The target is succinate dehydrogenase assembly factor 2 from Moraxella, or possibly one domain of it.

Target sequence: MSKEPTLHQRRIIYQARRGLKELDYYIDPYVKEHYLLADDDEQSAFERLLGYEDPDLLLFFLGQDSPDDEKVAHLIQKIKTLKYA

Starting nanobody, numbered sequentially along the chain: QVQLQESGGGVVGPGGSLRLACAFSGRLDSIYVSAWFRQTPGEERDFVAAINTRDGRISYGDFVEGRFTITRDNAKNTVNLQMNFLKPEDTADYYCAAFERVNPHTLRWYWGQGTQVTVSS

The predicted pose of the binder on its target:
């Protein structure tokens, strides 16, 4: 049913709350419904995604720039798709 | 400080067109992205379109599907959204936004008051 987060995953979920409304609109649905169910590779990519600065993340989500990290770039596209589903 | 004022909203039938305009005033030299968002009642704001002030790069939300065009007029300090082939699902408040990078860690957001677009059958 529900997946129990590890201490590390709880820390990541806390870090995912950026406090910037436009970023949280993209990130919150993913954290709430997808992060704990993702495989280790995707969870690792999400952790790296959270390492970018807020201005850069905004540009990624708005399609105004792309990260060098291909797995993070793919995850950005997945998260954007969840926003429109 | 930057101030934004939207105009051009209204009521149209399905398949119709509207042109929204956003006029910018104030200190504009640090704005690096201008954008349109929309919000329907009970829902979160959706990204519609953005234009980068540094390189002119344009991006659209997936639902736009080629129907909208964002343009920028630097001489008039306006950002416009041409909306064609409008559907009832496009009914929303449309907001102009501008983003200033204050430093590597901080954005400042400027929002307009919104303009209503209603597509009624």
């Amino acid at each position: 049913m529900s997946k129990e987060p590890t201490l590390h995953q709880r820390r990541i979920i806390y870090q995912a709350r950026r406090g910037l409304k436009e970023l949280d609109y993209y990130i919150d649905p993913y954290v709430k419904e997808h992060y704990l169910l993702a495989d280790d590779d995707e969870q690792s990519a999400f952790e790296r995604l959270l390492g970018y600065e807020d201005p850069d993340l905004l540009l990624f989500f708005l399609g105004q720039d792309s990260p060098d990290d291909e797995k993070v770039a793919h995850l950005i596209q997945k998260i954007k798709t969840l926003k429109y589903a | 400080q930057v101030q934004l004022q939207e105009s051009g909203g209204g009521v149209v039938g399905p398949g119709g067109s509207l042109r929204l305009a956003c006029a910018f005033s104030g200190r504009l030299d640090s704005i690096y992205v201008s954008a349109w968002f929309r919000q329907t009642p009970g829902e979160e704001r959706d990204f519609v379109a953005a234009i980068n002030t540094r390189d002119g790069r344009i991006s659209y939300g997936d639902f736009v599907e080629g129907r909208f065009t964002i343009t920028r007029d630097n001489a008039k300090n306006t950002v416009n959204l041409q909306m064609n082939f409008l559907k009832p699902e496009d009914t929303a408040d449309y907001y102009c936004a501008a983003f200033e990078r204050v430093n590597p860690h901080t954005l400042r957001w400027y929002w307009g008051q919104g303009t209503q677009v209603t597509v009624s059958s």

Every structure and binding effect here is a computational prediction, and none has been measured.

## Mutant 1: L107→H

In the starting design, our first incumbent, CDR3 residue L107 rests against the target's P55 and L58. Given L107→H, predicted binding is about the same, and the incumbent stays.

The histidine lies against target D56 and the nanobody shifts. Its E43 gains a salt bridge to target K21, while its A50 and N52 lose hold of target Q64. The gains and losses may roughly cancel.

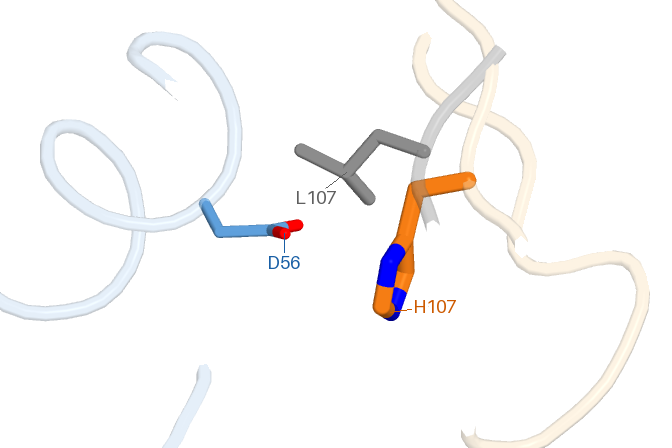
L107→H near target D56, with the old binder laid onto the new pose; in the close-ups, old side chains are gray, new ones orange and target residues blue. The close-ups each come from a single predicted structure, whose polar contacts are dashed; the text counts only contacts that most of the models share.

## Mutant 2: Y32→R/R101→E

Y32 in CDR1 only grazes the target's L59, while R101 in CDR3 sits against target P55 and forms a salt bridge with D56. With this pair included, the binder is expected to underperform the incumbent.

No reliable binding pose emerges. Putting a negative charge where it would face target D56 is a plausible cause, though the two substitutions are not tested apart.

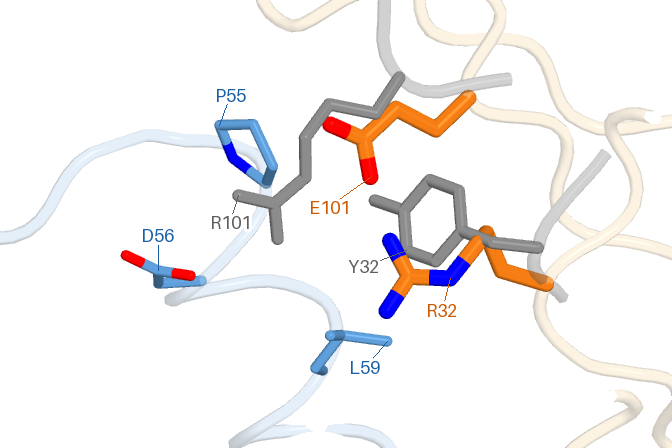
Y32→R/R101→E, shown with target P55, D56 and L59.

## Mutant 3: F99→W/H105→R

Both positions are in CDR3: F99 touches the target's L58, and H105 lies against target E53 and hydrogen-bonds to it. The predicted consequence is a gain in binding, and this mutant becomes the incumbent.

W99 spreads across target P55, L58, L59 and L62, and hydrogen-bonds to the P55 backbone. R105 finds no lasting partner here. Broader coverage of this hydrophobic patch may explain the gain, but the tryptophan's share is not isolated.

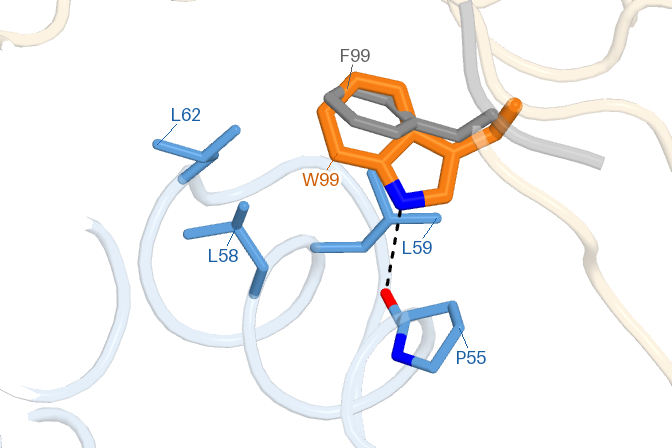
F99→W with target P55, L58, L59 and L62, the old binder laid onto the new pose.

## Mutant 4: V33→L

The incumbent's V33, in CDR1, nestles against the target's L59 and Q64. V33→L leaves it a much weaker binder in the prediction.

The complex no longer settles into a dependable pose. Leucine is hydrophobic like valine but reaches farther, so the likely trouble is a lack of room in the incumbent's arrangement.

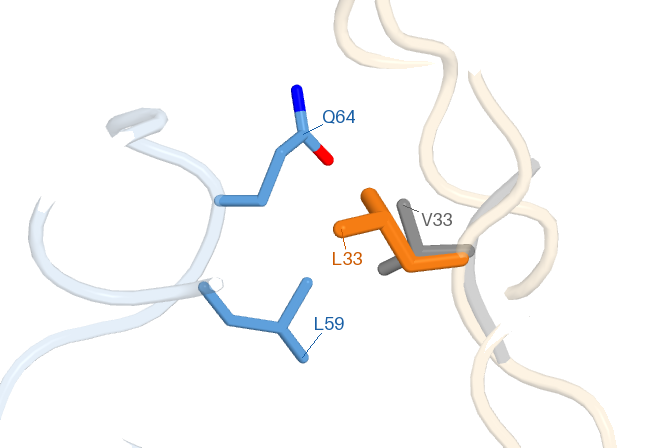
V33→L with target L59 and Q64, the variant laid onto the earlier design's pose.

## Mutant 5: V33→L/R57→K/L107→V

In the binder, V33 touches target L59 and Q64, R57 in CDR2 makes a backbone hydrogen bond with Q64, and L107 now rests on target D56. The computed effect of changing all three is unfavorable.

The nanobody moves. L33 keeps target L59 but loses Q64, K57 leans on Q64 without the hydrogen bond, and V107 meets target E53 and P55. The binder's A50 and N52 also lose contacts with Q64. Leucine at 33 can apparently be accommodated, though perhaps only by loosening CDR2's grip.

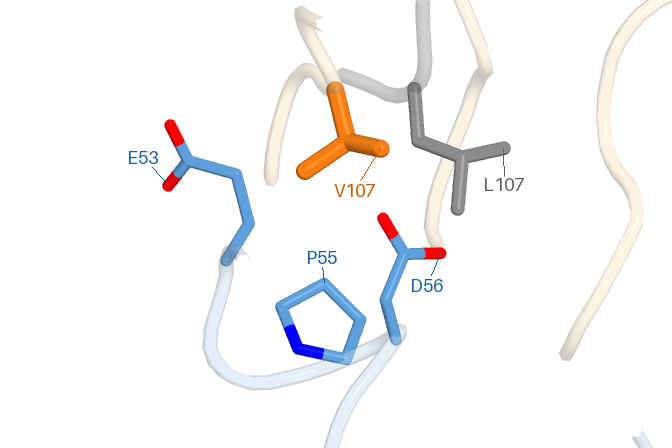
L107→V with target E53, P55 and D56, the old binder laid onto the new pose.

## Mutant 6: N52→F/R57→K/L107→T

N52 and R57 both tie CDR2 to the target's Q64 through backbone hydrogen bonds, and L107 touches target D56. Given these substitutions, we would expect diminished binding.

In a shifted pose, F52 lies on target P55 and L59, K57 forms a salt bridge with target D65, and T107 has no stable contact. The new interactions probably fail to repay the lost bonds to Q64.

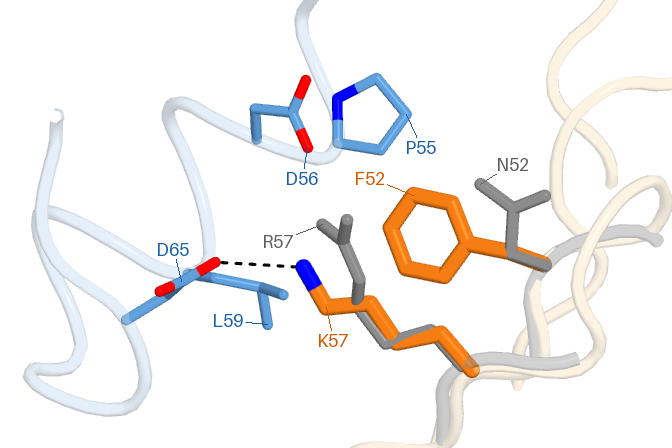
N52→F/R57→K with target P55, D56, L59 and D65, the old binder laid onto the new pose.

## Mutant 7: V33→L/R57→K

This pair replaces the valine against target L59 and Q64 and the arginine bonded to Q64, leaving the binder's L107 alone. With both included, the binder is predicted to fall behind the incumbent.

Its placement on the target is uncertain. V33→L is damaging by itself, so this result says little against the lysine.

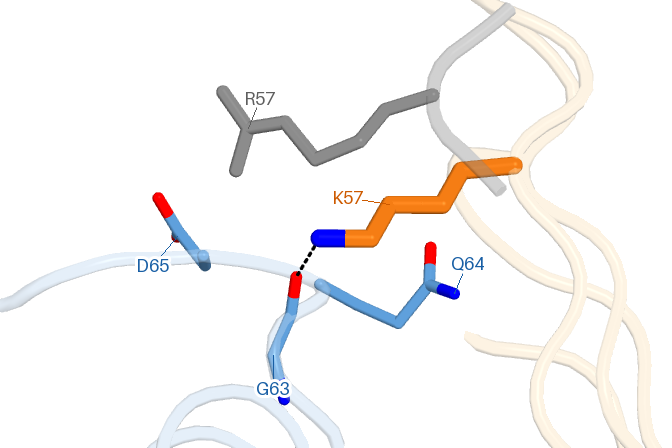
R57→K, shown with target G63, Q64 and D65.

## Mutant 8: V33→L/T53→W

Here the change at V33, next to target L59 and Q64, is paired with one at CDR2's T53, which has no regular contact with the target. The modelled consequence is a loss of binding strength.

Again there is no trustworthy pose. The tryptophan does not rescue leucine at 33, and its own effect cannot be read from this pair.

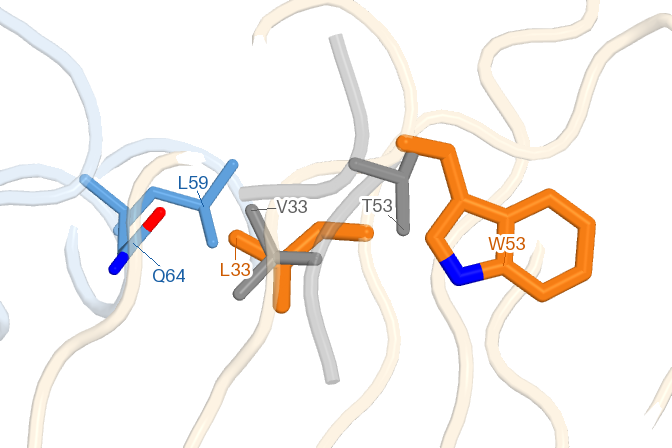
V33→L/T53→W, shown with target L59 and Q64.

## Mutant 9: R57→K/W99→I/W109→M

R57 hydrogen-bonds to target Q64. In CDR3, W99 covers target P55, L58, L59 and L62, and W109 touches target L20, P55 and L58. These substitutions leave the nanobody a far stronger predicted binder, and it takes over as incumbent.

K57 keeps the backbone bond and also lies against Q64. I99 touches only target L58, and M109 moves to target E22. As the pose shifts, the binder's Y32 gains packing and a backbone hydrogen bond at target P55, and its E44 meets target Y25, while V33 loses its contacts.

Removing two bulky rings may let the nanobody seat itself better, although no single substitution can take the credit. The broad reach of W99 is evidently not required.

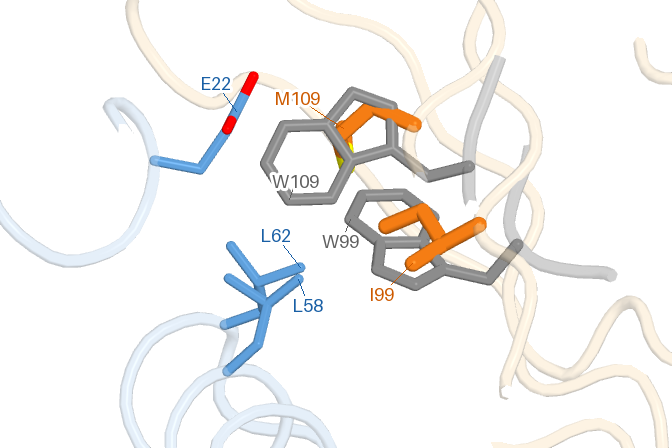
W99→I/W109→M with target E22, L58 and L62, the old binder laid onto the new pose.

## Mutant 10: Y32→F/K57→R/R105→D

In the new incumbent, Y32 hydrogen-bonds to the target's P55 backbone and touches P55 and L59. K57 holds target Q64, and R105 now forms a salt bridge with target E53. The predicted effect of the three substitutions is unfavorable.

F32 retains only L59, and R57 makes the same contacts as the lysine. D105 puts a negative charge beside E53, and that switch from attraction to repulsion is the likeliest cost.

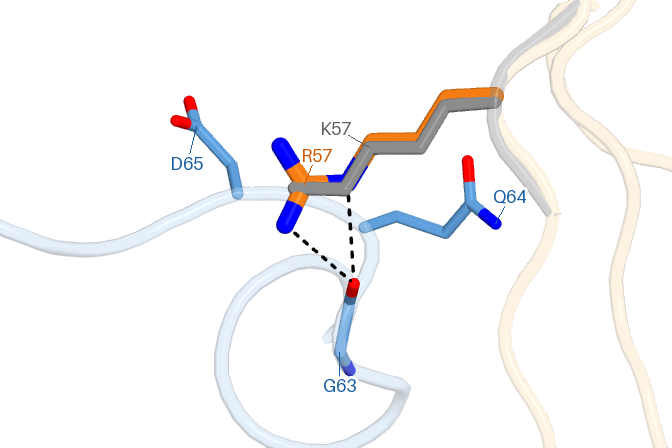
K57→R, shown with target G63, Q64 and D65.

## Mutant 11: Y32→R/A50→I/L107→F

Y32 sits on target P55 and L59, and A50 in CDR2 touches target Q64 and makes a backbone hydrogen bond with it. L107 lies among target L20, D54, P55 and L58. Given this trio, expected binding is greatly diminished.

The pose changes, with I50 on target L59 and F107 on target E53 and P55. R32 gains a salt bridge to target D56, but the binder's R101 loses its own. Larger side chains at 50 and 107 may push the nanobody out of position, and the new salt bridge merely replaces an old one.

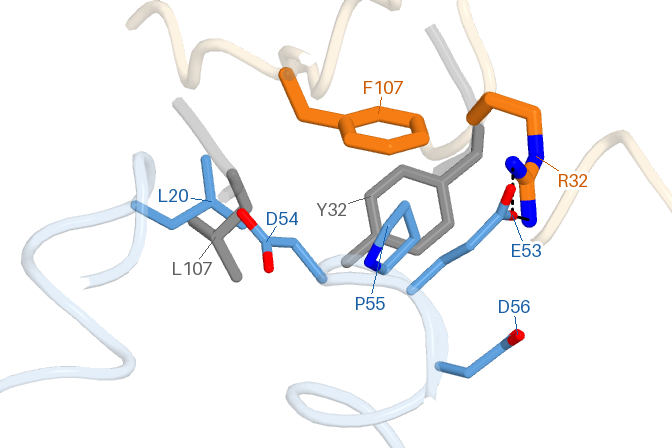
Y32→R/L107→F with target L20, E53, D54, P55 and D56, the old binder laid onto the new pose.

## Mutant 12: Y32→H/T106→I

Y32 has its hydrogen bond to target P55 and its packing on P55 and L59, while T106 in CDR3 only brushes P55. With these substitutions, the binder is predicted to track the incumbent closely, and does not replace it.

H32 keeps just L59, and I106 stays peripheral. The binder's V33 and F37 pick up target Q64 and L62, respectively, which may compensate. The tyrosine's hydrogen bond looks dispensable, supporting the suspicion that charge is the problem in mutant 10.

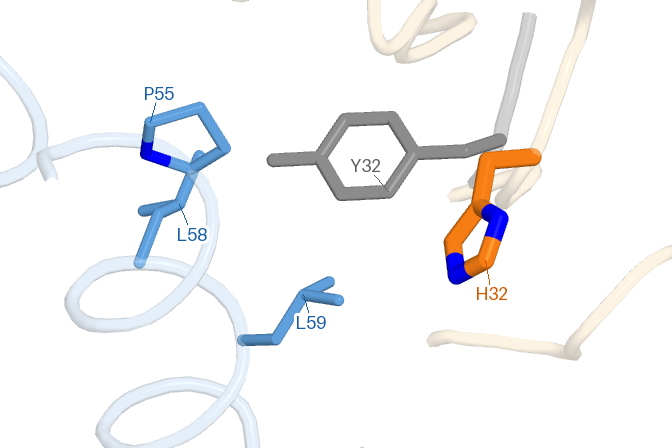
Y32→H, shown with target P55, L58 and L59.

## Mutant 13: S59→E

The binder's S59, in CDR2, touches target G63 and hydrogen-bonds to both the L62 backbone and Q64. The computed consequence of S59→E is a large loss in binding.

No convincing pose remains. Serine's short hydroxyl suits a close approach to the target's backbone. Glutamate is longer, charged and unable to donate a side-chain hydrogen bond, so it probably cannot fill that role.

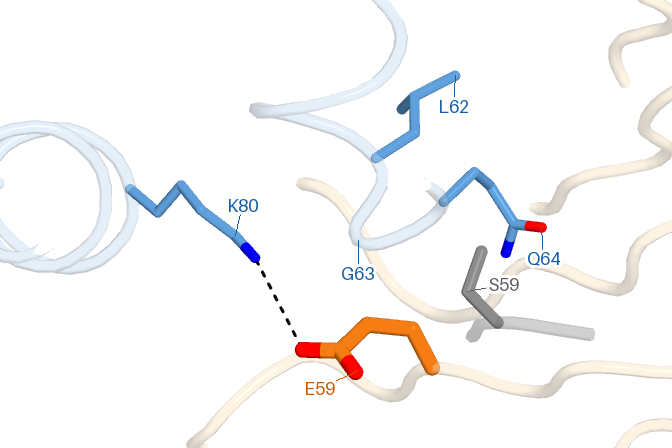
S59→E, shown with target L62, G63, Q64 and K80.

## Mutant 14: I51→Y

I51 in CDR2 makes only glancing contact with the target's Q64. I51→Y leaves the nanobody about as good a predicted binder, and the incumbent stays.

The tyrosine hardly reaches Q64 either, which suggests that this side chain contributes little to the interface.

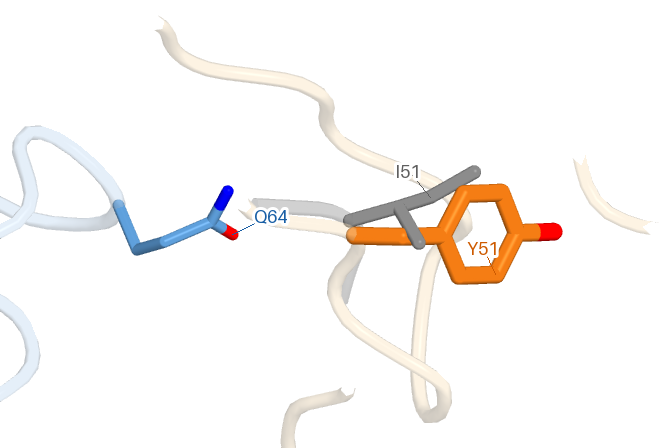
I51→Y, shown with target Q64.

## Mutant 15: S59→W/P104→H/R105→L

S59 holds the target's L62 to Q64 stretch, P104 in CDR3 skims target E53 and P55, and R105 pairs with E53. The predicted effect of replacing them is strongly unfavorable.

The mutant has no well-defined pose. Losing the salt bridge may contribute, but the result also fits mutant 13: position 59 seems to have little room for anything much larger than serine.

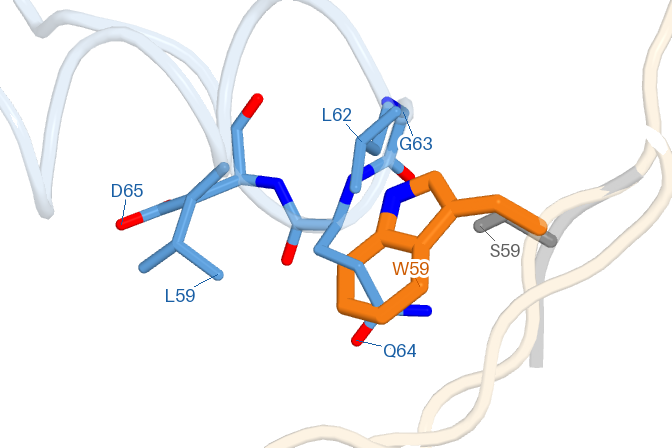
S59→W with target L59, L62, G63, Q64 and D65, the variant laid onto the earlier design's pose.

## Mutant 16: L107→V

The binder's L107 touches target L20, D54, P55 and L58. Given L107→V alone, predicted binding improves, and this mutant becomes the incumbent.

Valine keeps L20, D54 and P55 and gives up L58. The contacts alone do not explain the gain, though a compact side chain may fit this pose more easily. The same substitution is part of mutant 5, where V33→L and a different CDR3 could have hidden any benefit.

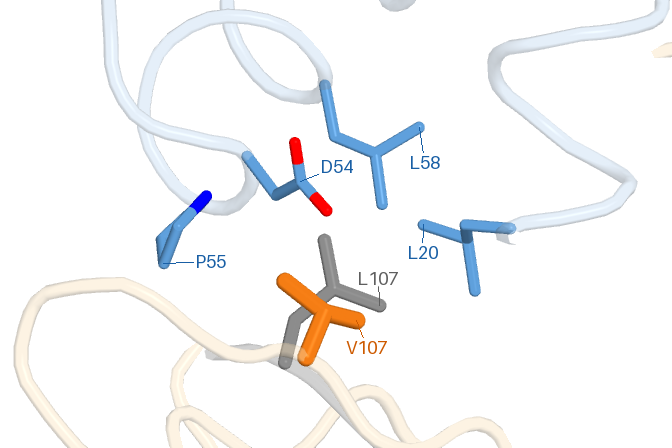
L107→V, shown with target L20, D54, P55 and L58.

## What this target wants

Mutant 16 is the best design overall, with a confidently modelled interface and far better predicted binding than the start. It carries R57→K/F99→I/H105→R/L107→V/W109→M.

Final sequence: QVQLQESGGGVVGPGGSLRLACAFSGRLDSIYVSAWFRQTPGEERDFVAAINTRDGKISYGDFVEGRFTITRDNAKNTVNLQMNFLKPEDTADYYCAAIERVNPRTVRMYWGQGTQVTVSS

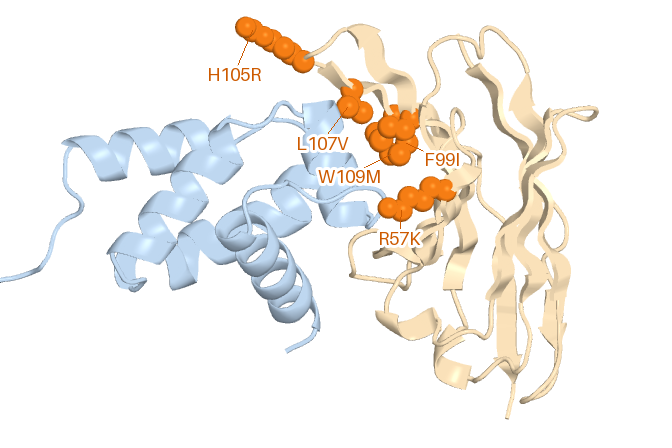
The final complex, with the target pale blue, the binder pale orange and the side chains that differ from the start as orange spheres.

The predictions favor a close fit between CDR2 and the target's L62, G63 and Q64. Binder position 59 wants serine's small hydroxyl, and alanine at 50 and lysine at 57 add backbone hydrogen bonds to Q64. Arginine at 57 can make the same contacts.

Across the target's L20, P55, L58 and nearby E22, they favor medium-sized or compact hydrophobic side chains in CDR3: I99, V107 and M109. Only the valine's benefit is shown in isolation. Positive charges suit the acidic residues alongside, with binder R101 facing target D56 and binder R105 facing target E53.

The binder's Y32 covers target P55 and L59, though histidine appears tolerable there. The framework completes the interface, with E44 on target Y25, D46 on Y84, F47 on L62 and W111 on E22.

The predictions argue against leucine at binder position 33 and large or acidic residues at 59. Less directly, they argue against negative charges at 101 or 105 and added bulk at 50 and 107 together. Enlarging peripheral residues such as I51 or T106 brings no evident benefit.